# Fitting an antibody to the helical face of a bacterial toxin

The surface covered by this antibody Fv is a largely helical patch on a toxin from Betaproteobacteria, where hydrophobic side chains lie among acidic ones. Every structure here is predicted, and every binding outcome is calculated from the modelled interface rather than measured.

Target: MSRVRLRPQAELDILEIWTYIAEDNFAAADRWVDALNDSFALWATQPALGRPRDEVDAGLRSLAFGRYVVFYETLADGIDVIRVLHGSRDVDQAFNR

Starting antibody: VH: QVQLVQSGAEVKKPGASVKVSCKASGYTFRHDFFNWMRQAPGQGLEWMGWILAKDGLTKYADKFQGRVTFTLDTSISTAYMELSRLRSDDTAVYYCARGRRRLLLVPVYWGQGTLVTVSS VL: DVVMTQSPLSLPVTLGQPASISCRSSQSLEDNDVGSSLHWYLQKPGQSPQLLIYKISKRFSGVPDRFSGSGSGTDFTLKISRVEAEDVGVYYCMQSSLIDSTFGQGTKLEIK

Computed backbone of the complex, before any changes:
């Protein structure tokens, strides 16, 4: 099975987004997380799908998920998810640049 | 309508552990953050951490990391806090609190408190 | 960690007079990466704390309109326009977030 690893900050990003959606609709929040995890599983089978983002950090890649952008690095057997950010977020600020 | 009822007062010796329960009545909880706080005699409130009812995910305040464990039993709508290697300065009233819809992270409904006394 | 500093720590007030309590955070609370916000609680003698004001300025259900909250960044204020006997107790500000939550030291309000 292809591997999906989540960095601690990515887990917090996901929890923050879940909490934001859940303030209005618990079922929608749960569906959003389920769909995100399904996407992670799919991307882990083809880790090179994402756009290279070496201008942010070496080895970083990104893929869109609705209005969010998922930043990850490749593993030999999957992906290592670094951040999950709203598409309007300042990437330089989120990565301490 | 929502009530949080905590277990009764406890007297413990240094080095022991204590487990405080917090039973929610009025509905089955699934999505709440359950916060734990304590208050030493004559002192202010101190946040200990939370457990998310959805999946049992926990966050512990750094001060308690390694000594505290939060758990849930969703079948009886009960949250638990266990504090190990007790010291005399752990003597306090321990509170559980949960949020509500639209205020998930905010401690809104508080239990009545559980006095834990640690003495030799 | 965010440190919350309240002043004053003791607040004797004459009935019917205004009261004001200050709370300062060691970091700005305007970054929402971790859901930070500021709340006010009253703990009446012998009781559990009760929520008065959430998210800086919003009164919780059943809280009289003589209570108001304001502030931004690192500086926050709770005001009572006219203190009543039932307002006696210890007031706490609290910062909440996904990664940590912290209370101020408390302000004991007494009728003099």
């Amino acid at each position: 099975m292809s591997r999906v690893r989540l960095r601690p900050q990515a887990e917090l990003d996901i929890l923050e987004i879940w909490t934001y959606i859940a303030e209005d609709n618990f079922a929608a929040a749960d569906r959003w997380v389920d769909a995100l995890n399904d996407s992670f599983a799919l991307w882990a089978t083809q880790p090179a799908l994402g756009r290279p983002r070496d201008e942010v950090d070496a080895g970083l890649r990104s893929l869109a998920f609705g209005r969010y952008v998922v930043f990850y690095e490749t593993l030999a057997d999957g992906i290592d998810v670094i951040r999950v950010l709203h598409g309007s977020r300042d990437v330089d600020q989120a990565f301490n640049r | 309508q929502v009530q949080l009822v905590q277990s009764g007062a406890e007297v413990k010796k240094p080095g022991a552990s204590v487990k405080v329960s917090c039973k929610a009545s009025g509905y089955t909880f699934r999505h709440d953050f359950f916060n734990w706080m304590r208050q030493a005699p004559g002192q202010g409130l101190e946040w200990m951490g939370w457990i998310l009812a959805k999946d049992g995910l926990t966050k512990y305040a750094d001060k308690f990391q390694g000594r505290v464990t939060f758990t849930l039993d969703t079948s009886i709508s009960t949250a638990y806090m266990e504090l190990s290697r007790l010291r005399s300065d752990d003597t306090a009233v321990y509170y559980c609190a949960r949020g509500r819809r639209r205020l998930l992270l905010v401690p809104v409904y508080w239990g009545q408190g559980t006095l834990v006394t640690v003495s030799s | 960690d965010v440190v919350m500093t309240q002043s004053p720590l003791s607040l004797p007030v004459t009935l019917g007079q205004p009261a004001s309590i200050s709370c300062r955070s060691s970091q700005s609370l305007e970054d929402n990466d971790v859901g930070s916000s500021l709340h006010w609680y009253l703990q009446k003698p012998g009781q559990s704390p009760q929520l008065l004001i959430y998210k800086i300025s919003k009164r919780f259900s059943g809280v009289p309109d003589r209570f108001s909250g304001s502030g931004s960044g690192t500086d926050f204020t709770l005001k009572i326009s006219r203190v009543e006997a039932e307002d006696v107790g210890v007031y706490y500000c609290m910062q909440s977030s996904l990664i940590d939550s912290t209370f101020g030291q408390g302000t004991k309000l007494e009728i003099k």

Numbering is sequential along each chain. Antibody residues are marked heavy or light, and unmarked residues belong to the target. Each round modifies the reference, the best design so far.

## Round 1: heavy H to A at position 31, R to G at position 102

Problem: What does trimming side chains in CDR-H1 and CDR-H3 do?

Solution: The pair is predicted to be neutral, so the reference stays. Heavy A31 keeps W18 but loses F26, while heavy G102 trades a salt bridge with D24 for a backbone hydrogen bond to E23. A new bond from the light G35 backbone to E16 may help compensate.

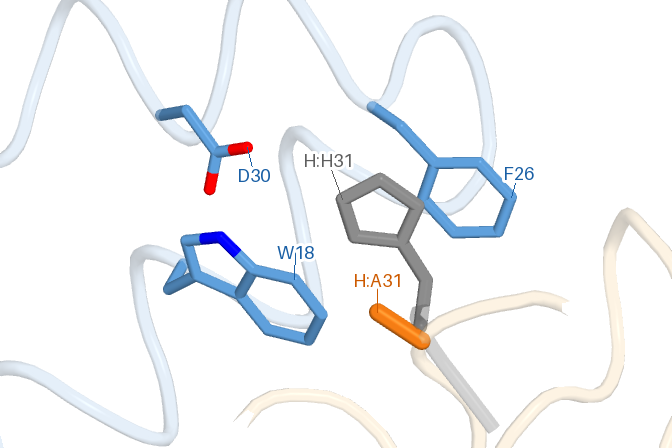
Heavy H to A at position 31, old side chain gray and new orange, with target W18, F26 and D30 in blue. Throughout, dashed lines are the polar contacts of just the one model drawn; the discussion ignores those that don't recur across predictions.

## Round 2: heavy L to V at position 57, R to Y at position 101

Problem: How does a smaller CDR-H2 residue fare alongside a ring in CDR-H3?

Solution: Predicted affinity falls. Heavy L57 only grazes L15, as heavy R101 does E23 and D24. The variant has no reliable pose, and these faint contacts do not explain why.

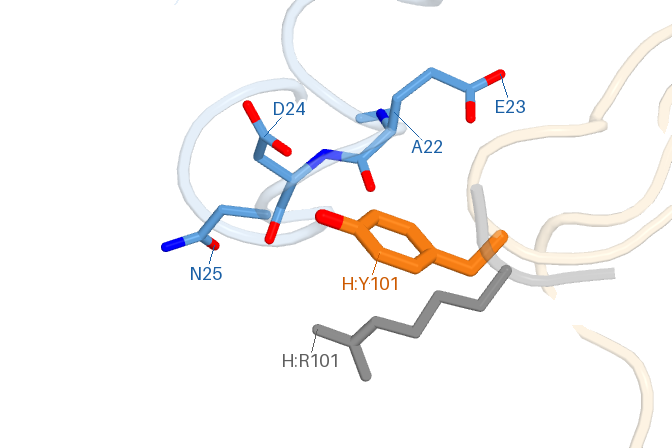
Heavy R to Y at position 101, overlaid on the reference pose near E23 and D24.

## Round 3: heavy D to L at position 32, K to R at position 54

Problem: What if CDR-H1 loses an acid and CDR-H2 swaps basic residues?

Solution: The calculation favors this variant, which becomes the reference. Heavy position 32 has no stable target contact in either form, and heavy position 54 rests against W18 in both, leaving the gain unexplained.

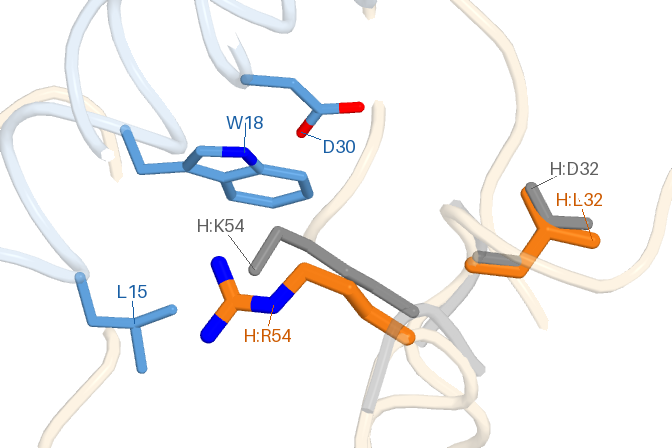
Heavy D to L at position 32 and K to R at position 54, with L15, W18 and D30.

## Round 4: heavy H to V at position 31, L to I at position 52

Problem: Do beta-branched side chains suit CDR-H1 and CDR-H2?

Solution: They are predicted to be deleterious. In the reference, heavy H31 lies against W18 and F26 and hydrogen-bonds to D30. The variant docks differently, with heavy V31 disengaged and heavy position 52 moving from W18 to L15.

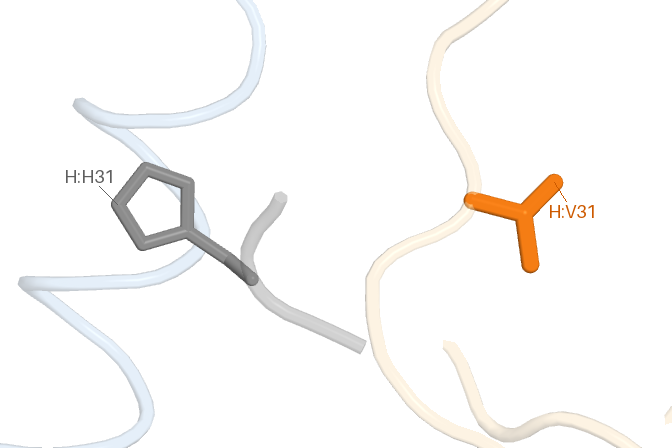
Heavy H to V at position 31, with the old binder overlaid on the new pose.

## Round 5: heavy H to F at position 31, R to G at position 102

Problem: Can a nonpolar CDR-H1 ring pair with a CDR-H3 glycine?

Solution: Predicted affinity falls sharply, and no dependable pose emerges. Phenylalanine cannot make histidine's hydrogen bond to D30, nor glycine the salt bridge to D24. Round 1 tolerates similar losses, so the ring's bulk or the changed reference may matter.

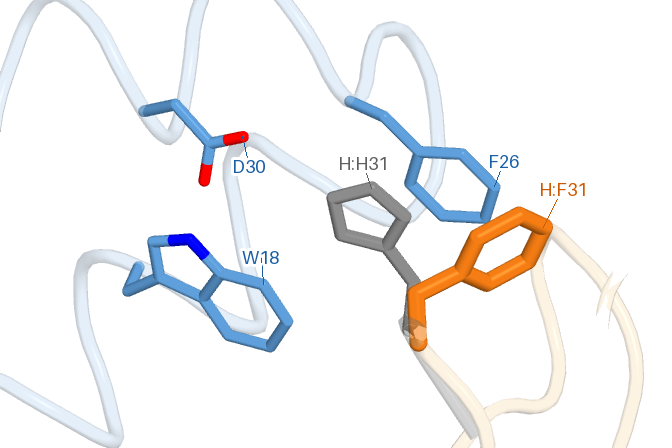
Heavy H to F at position 31, overlaid on the reference pose near W18, F26 and D30.

## Round 6: heavy H to V at position 31, R to K at position 54

Problem: What happens when valine accompanies the original CDR-H2 lysine?

Solution: The calculation disfavors the pair. Heavy V31 still touches W18 and F26, and heavy K54 touches W18, but the hydrogen bond to D30 disappears. That loss or the partial reversal of round 3 could be responsible.

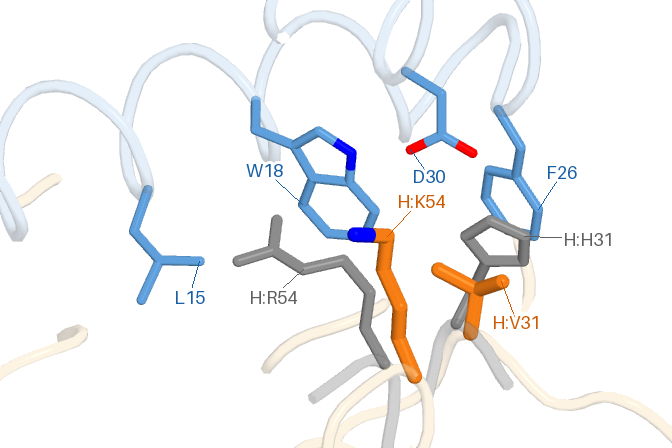
Heavy H to V at position 31 and R to K at position 54, with W18, F26 and D30.

## Round 7: heavy H to R at position 31, F to Y at position 34

Problem: How does a more polar CDR-H1 fare?

Solution: Predicted affinity holds about level, and the reference stays. Heavy R31 keeps F26, loses W18 and forms a salt bridge with D30, plausibly an even trade. Neither ring at heavy position 34 steadily engages the target.

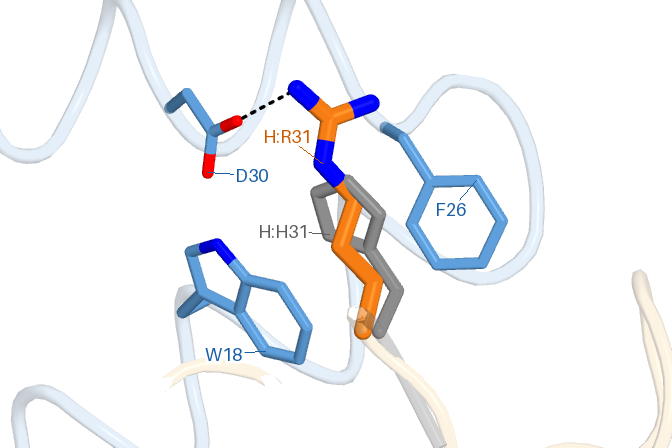
Heavy H to R at position 31, with W18, F26 and D30.

## Round 8: heavy R to Y at positions 30 and 102

Problem: Can tyrosines replace arginines in CDR-H1 and CDR-H3?

Solution: The calculation strongly disfavors them and cannot place the antibody reliably. Heavy R30 and heavy R102 form salt bridges with D30 and D24 respectively, so removing both charges probably weakens the match to this acidic surface.

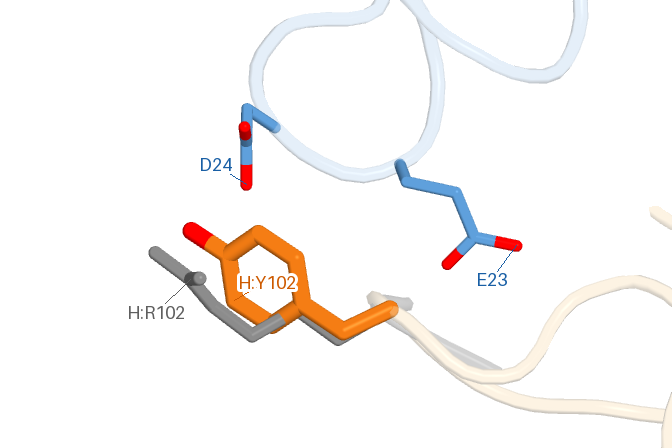
Heavy R to Y at position 102, overlaid on the reference pose near E23 and D24.

## Round 9: heavy R to P at position 101, light D to V at position 33

Problem: What follows from removing charges in CDR-H3 and CDR-L1?

Solution: Predicted affinity drops steeply, with no trustworthy pose. Removing light D33 should ease repulsion from E16, but heavy R101 leans on F26, and proline may both forfeit that contact and distort the loop.

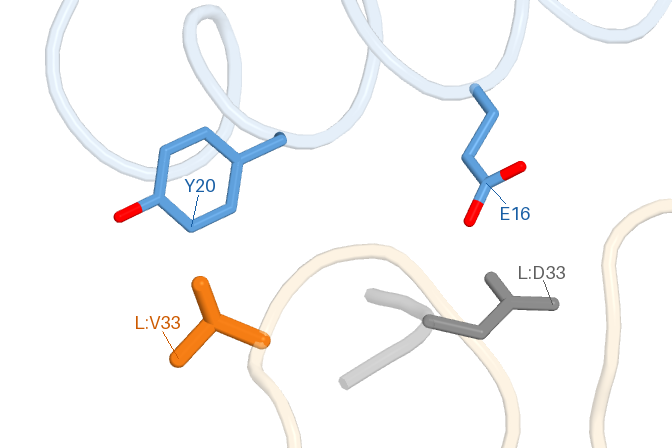
Light D to V at position 33, overlaid on the reference pose near E16 and Y20.

## Round 10: heavy R to E at position 101, L to H at position 104

Problem: Does CDR-H3 suit a reversed charge and a polar ring?

Solution: The pair is predicted to be deleterious. Heavy E101 loses F26. Heavy H104 still touches A22, E23 and F26, but hydrogen-bonds to the A22 backbone instead of E23. Salt bridges appear from light D33 to R83 and light K55 to E23, apparently too little to offset heavy H31 losing W18 and D30 and heavy L52 losing W18.

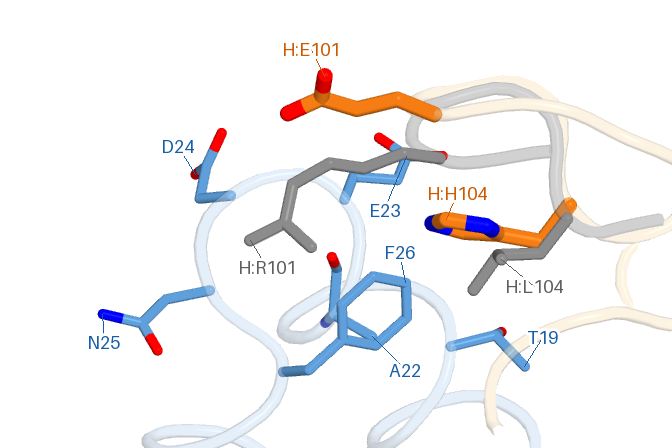
Heavy R to E at position 101 and L to H at position 104, with A22, E23 and F26.

## Round 11: heavy R to I at position 101, L to W at position 104

Problem: What about hydrophobic substitutions at the same sites?

Solution: These are heavily disfavored by the calculation, which finds no convincing pose. Heavy L104 nestles against A22, E23 and F26, where tryptophan may be too large, though heavy I101 could also contribute.

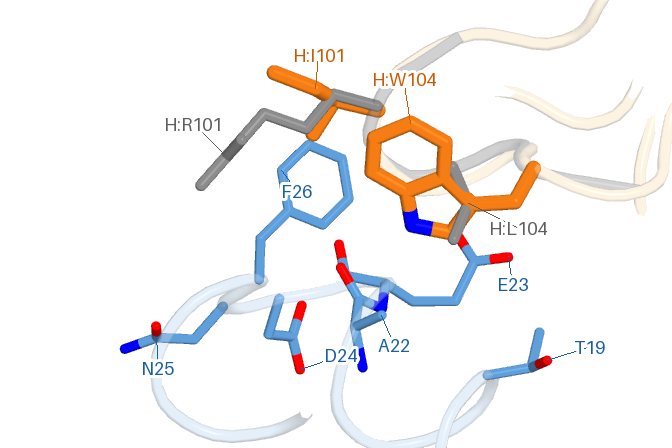
Heavy R to I at position 101 and L to W at position 104, overlaid on the reference pose near A22, E23 and F26.

## Round 12: heavy R to M at position 54, light D to K at position 33

Problem: What if CDR-H2 loses a charge while CDR-L1 reverses one?

Solution: Predicted affinity rises, and both substitutions enter the reference. Heavy M54 retains W18, and heavy F29 gains contact with F26. Light K33 has no steady partner, but the acid beside E16 is gone, which may relieve repulsion.

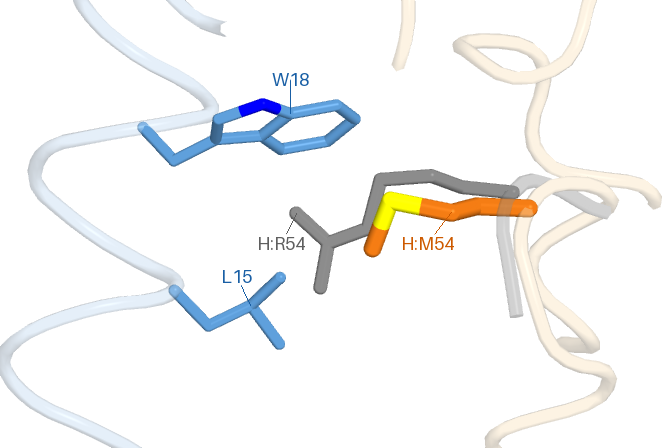
Heavy R to M at position 54, with L15 and W18.

## Round 13: heavy H to A at position 31, R to P at position 101

Problem: How does this reference take a CDR-H1 alanine and a CDR-H3 proline?

Solution: The pair is predicted to be severely deleterious, leaving the pose uncertain. Both original residues touch F26, and heavy H31 also engages W18 and D30. Rounds 1 and 9 cast more suspicion on proline, without isolating it.

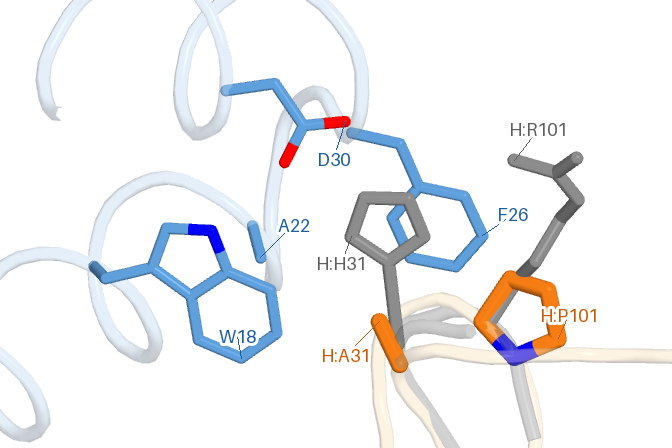
Heavy H to A at position 31 and R to P at position 101, overlaid on the reference pose near W18, F26 and D30.

## Round 14: heavy H to V at position 31, L to R at position 105

Problem: Does extra positive charge in CDR-H3 complement a CDR-H1 valine?

Solution: Predicted affinity plunges, and no pose is reliable. Valine cannot hydrogen-bond to D30 as histidine does, and a long, charged arginine may fit poorly where heavy L105 meets T19.

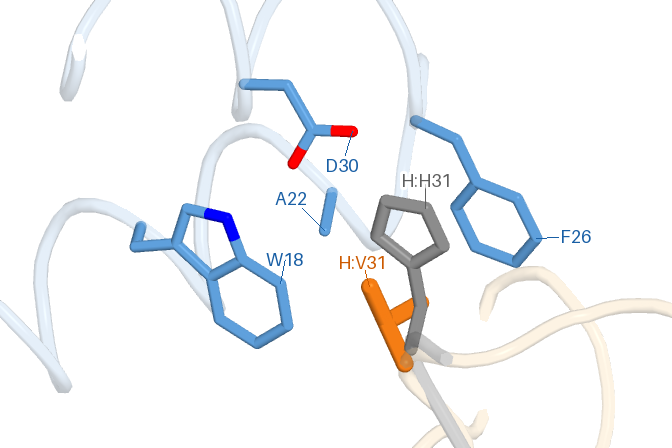
Heavy H to V at position 31, overlaid on the reference pose near W18, F26 and D30.

## Round 15: heavy H to R at position 31, L to I at position 52

Problem: How does a CDR-H1 arginine combine with a CDR-H2 isoleucine?

Solution: The calculation strongly disfavors the combination. Heavy R31 keeps W18 and F26 and bridges to D30, but heavy I52 shifts from W18 to L15. Heavy F33 gains L15, while heavy F29 loses F26 and light I99 loses L12. Rounds 4 and 7 suggest that isoleucine's branching is the likelier cause.

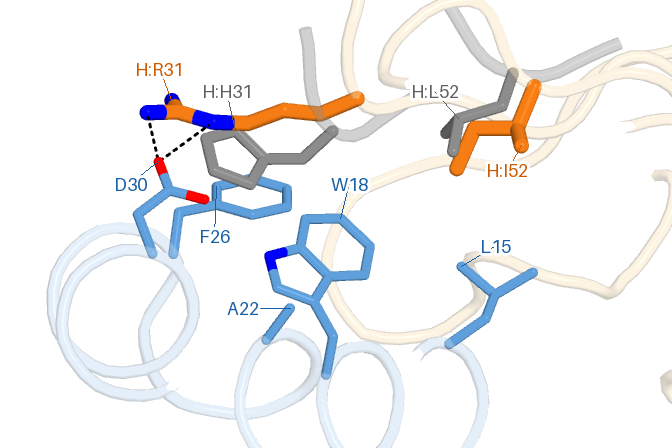
Heavy H to R at position 31 and L to I at position 52, with L15, W18, F26 and D30.

## Round 16: heavy F to S at position 29, H to Y at position 31

Problem: What do hydroxyl-bearing side chains bring to CDR-H1?

Solution: Predicted affinity falls. Heavy Y31 preserves histidine's contacts, but heavy S29 merely brushes F26, where phenylalanine sits firmly. Heavy L103 also loses its backbone hydrogen bond to E23. These losses may outweigh a new salt bridge from light K55 to E23.

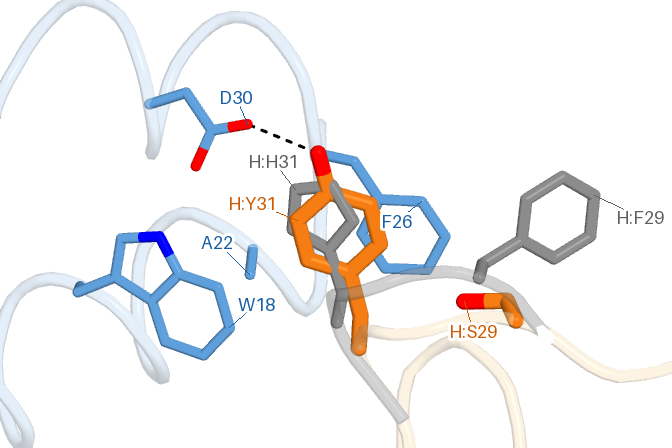
Heavy F to S at position 29 and H to Y at position 31, with W18, F26 and D30.

## Round 17: heavy M to R at position 54, D to L at position 55

Problem: What if CDR-H2 regains arginine and its neighboring acid becomes leucine?

Solution: The pair is predicted to be highly beneficial and joins the reference. Unlike the unengaged aspartate, heavy L55 settles against L15, W18 and V33. Heavy R54 keeps W18 and adds salt bridges to D30 and D34. Earlier designs with this arginine lack those bridges, suggesting that replacing the adjacent acid frees it to reach them.

Heavy L57 also gains E11 and L15, and heavy R102 a backbone hydrogen bond to E23, while heavy F29 releases F26 and heavy R30 releases D30.

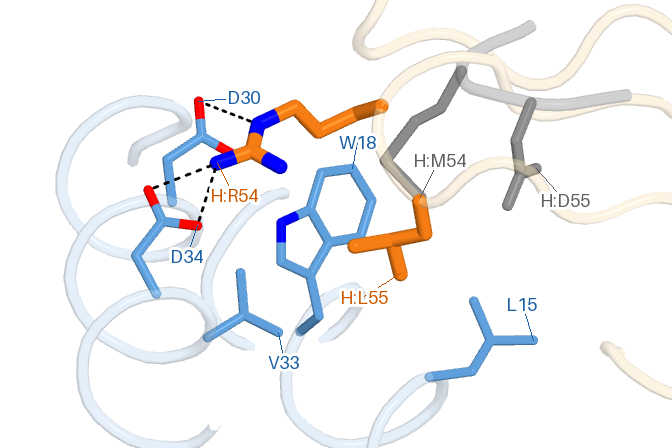
Heavy M to R at position 54 and D to L at position 55, with L15, W18, D30, V33 and D34.

## What this target wants from a binder

The best design comes from round 17, with a confidently modelled interface and predicted affinity far above the start. It carries forward heavy L32, heavy R54, heavy L55 and light K33.

Final antibody: VH: QVQLVQSGAEVKKPGASVKVSCKASGYTFRHLFFNWMRQAPGQGLEWMGWILARLGLTKYADKFQGRVTFTLDTSISTAYMELSRLRSDDTAVYYCARGRRRLLLVPVYWGQGTLVTVSS VL: DVVMTQSPLSLPVTLGQPASISCRSSQSLEDNKVGSSLHWYLQKPGQSPQLLIYKISKRFSGVPDRFSGSGSGTDFTLKISRVEAEDVGVYYCMQSSLIDSTFGQGTKLEIK

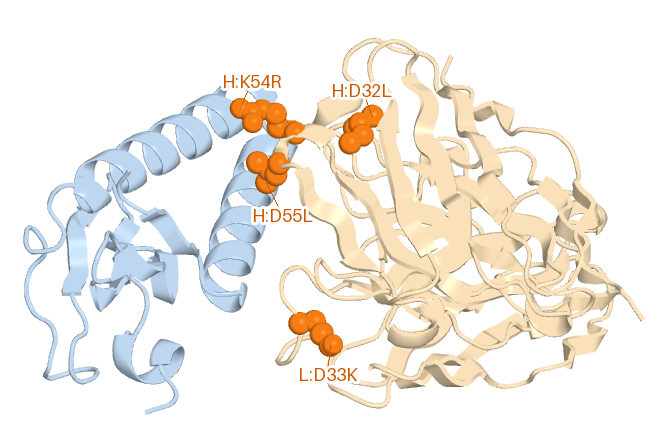
The final complex, target pale blue and binder pale orange, with side chains that differ from the start as orange spheres.

The predictions favor hydrophobic cover over L15, W18 and V33, shared among heavy W50 and leucines at heavy positions 52, 55 and 57. Light L98 and light I99 extend it toward L12, and heavy L104 covers A22 and F26.

Around that core, they favor partners for the target's acids: heavy R54 for D30 and D34, heavy R102 for D24, and the CDR-H3 backbone for E23. Heavy position 31 suits a side chain such as histidine that can both touch the aromatic rings and bond to D30.

They argue against an acid near E16, valine or phenylalanine at heavy position 31, isoleucine at heavy position 52, and replacing heavy R101 or heavy L104. Because all substitutions come in pairs, these preferences for single positions remain inferences.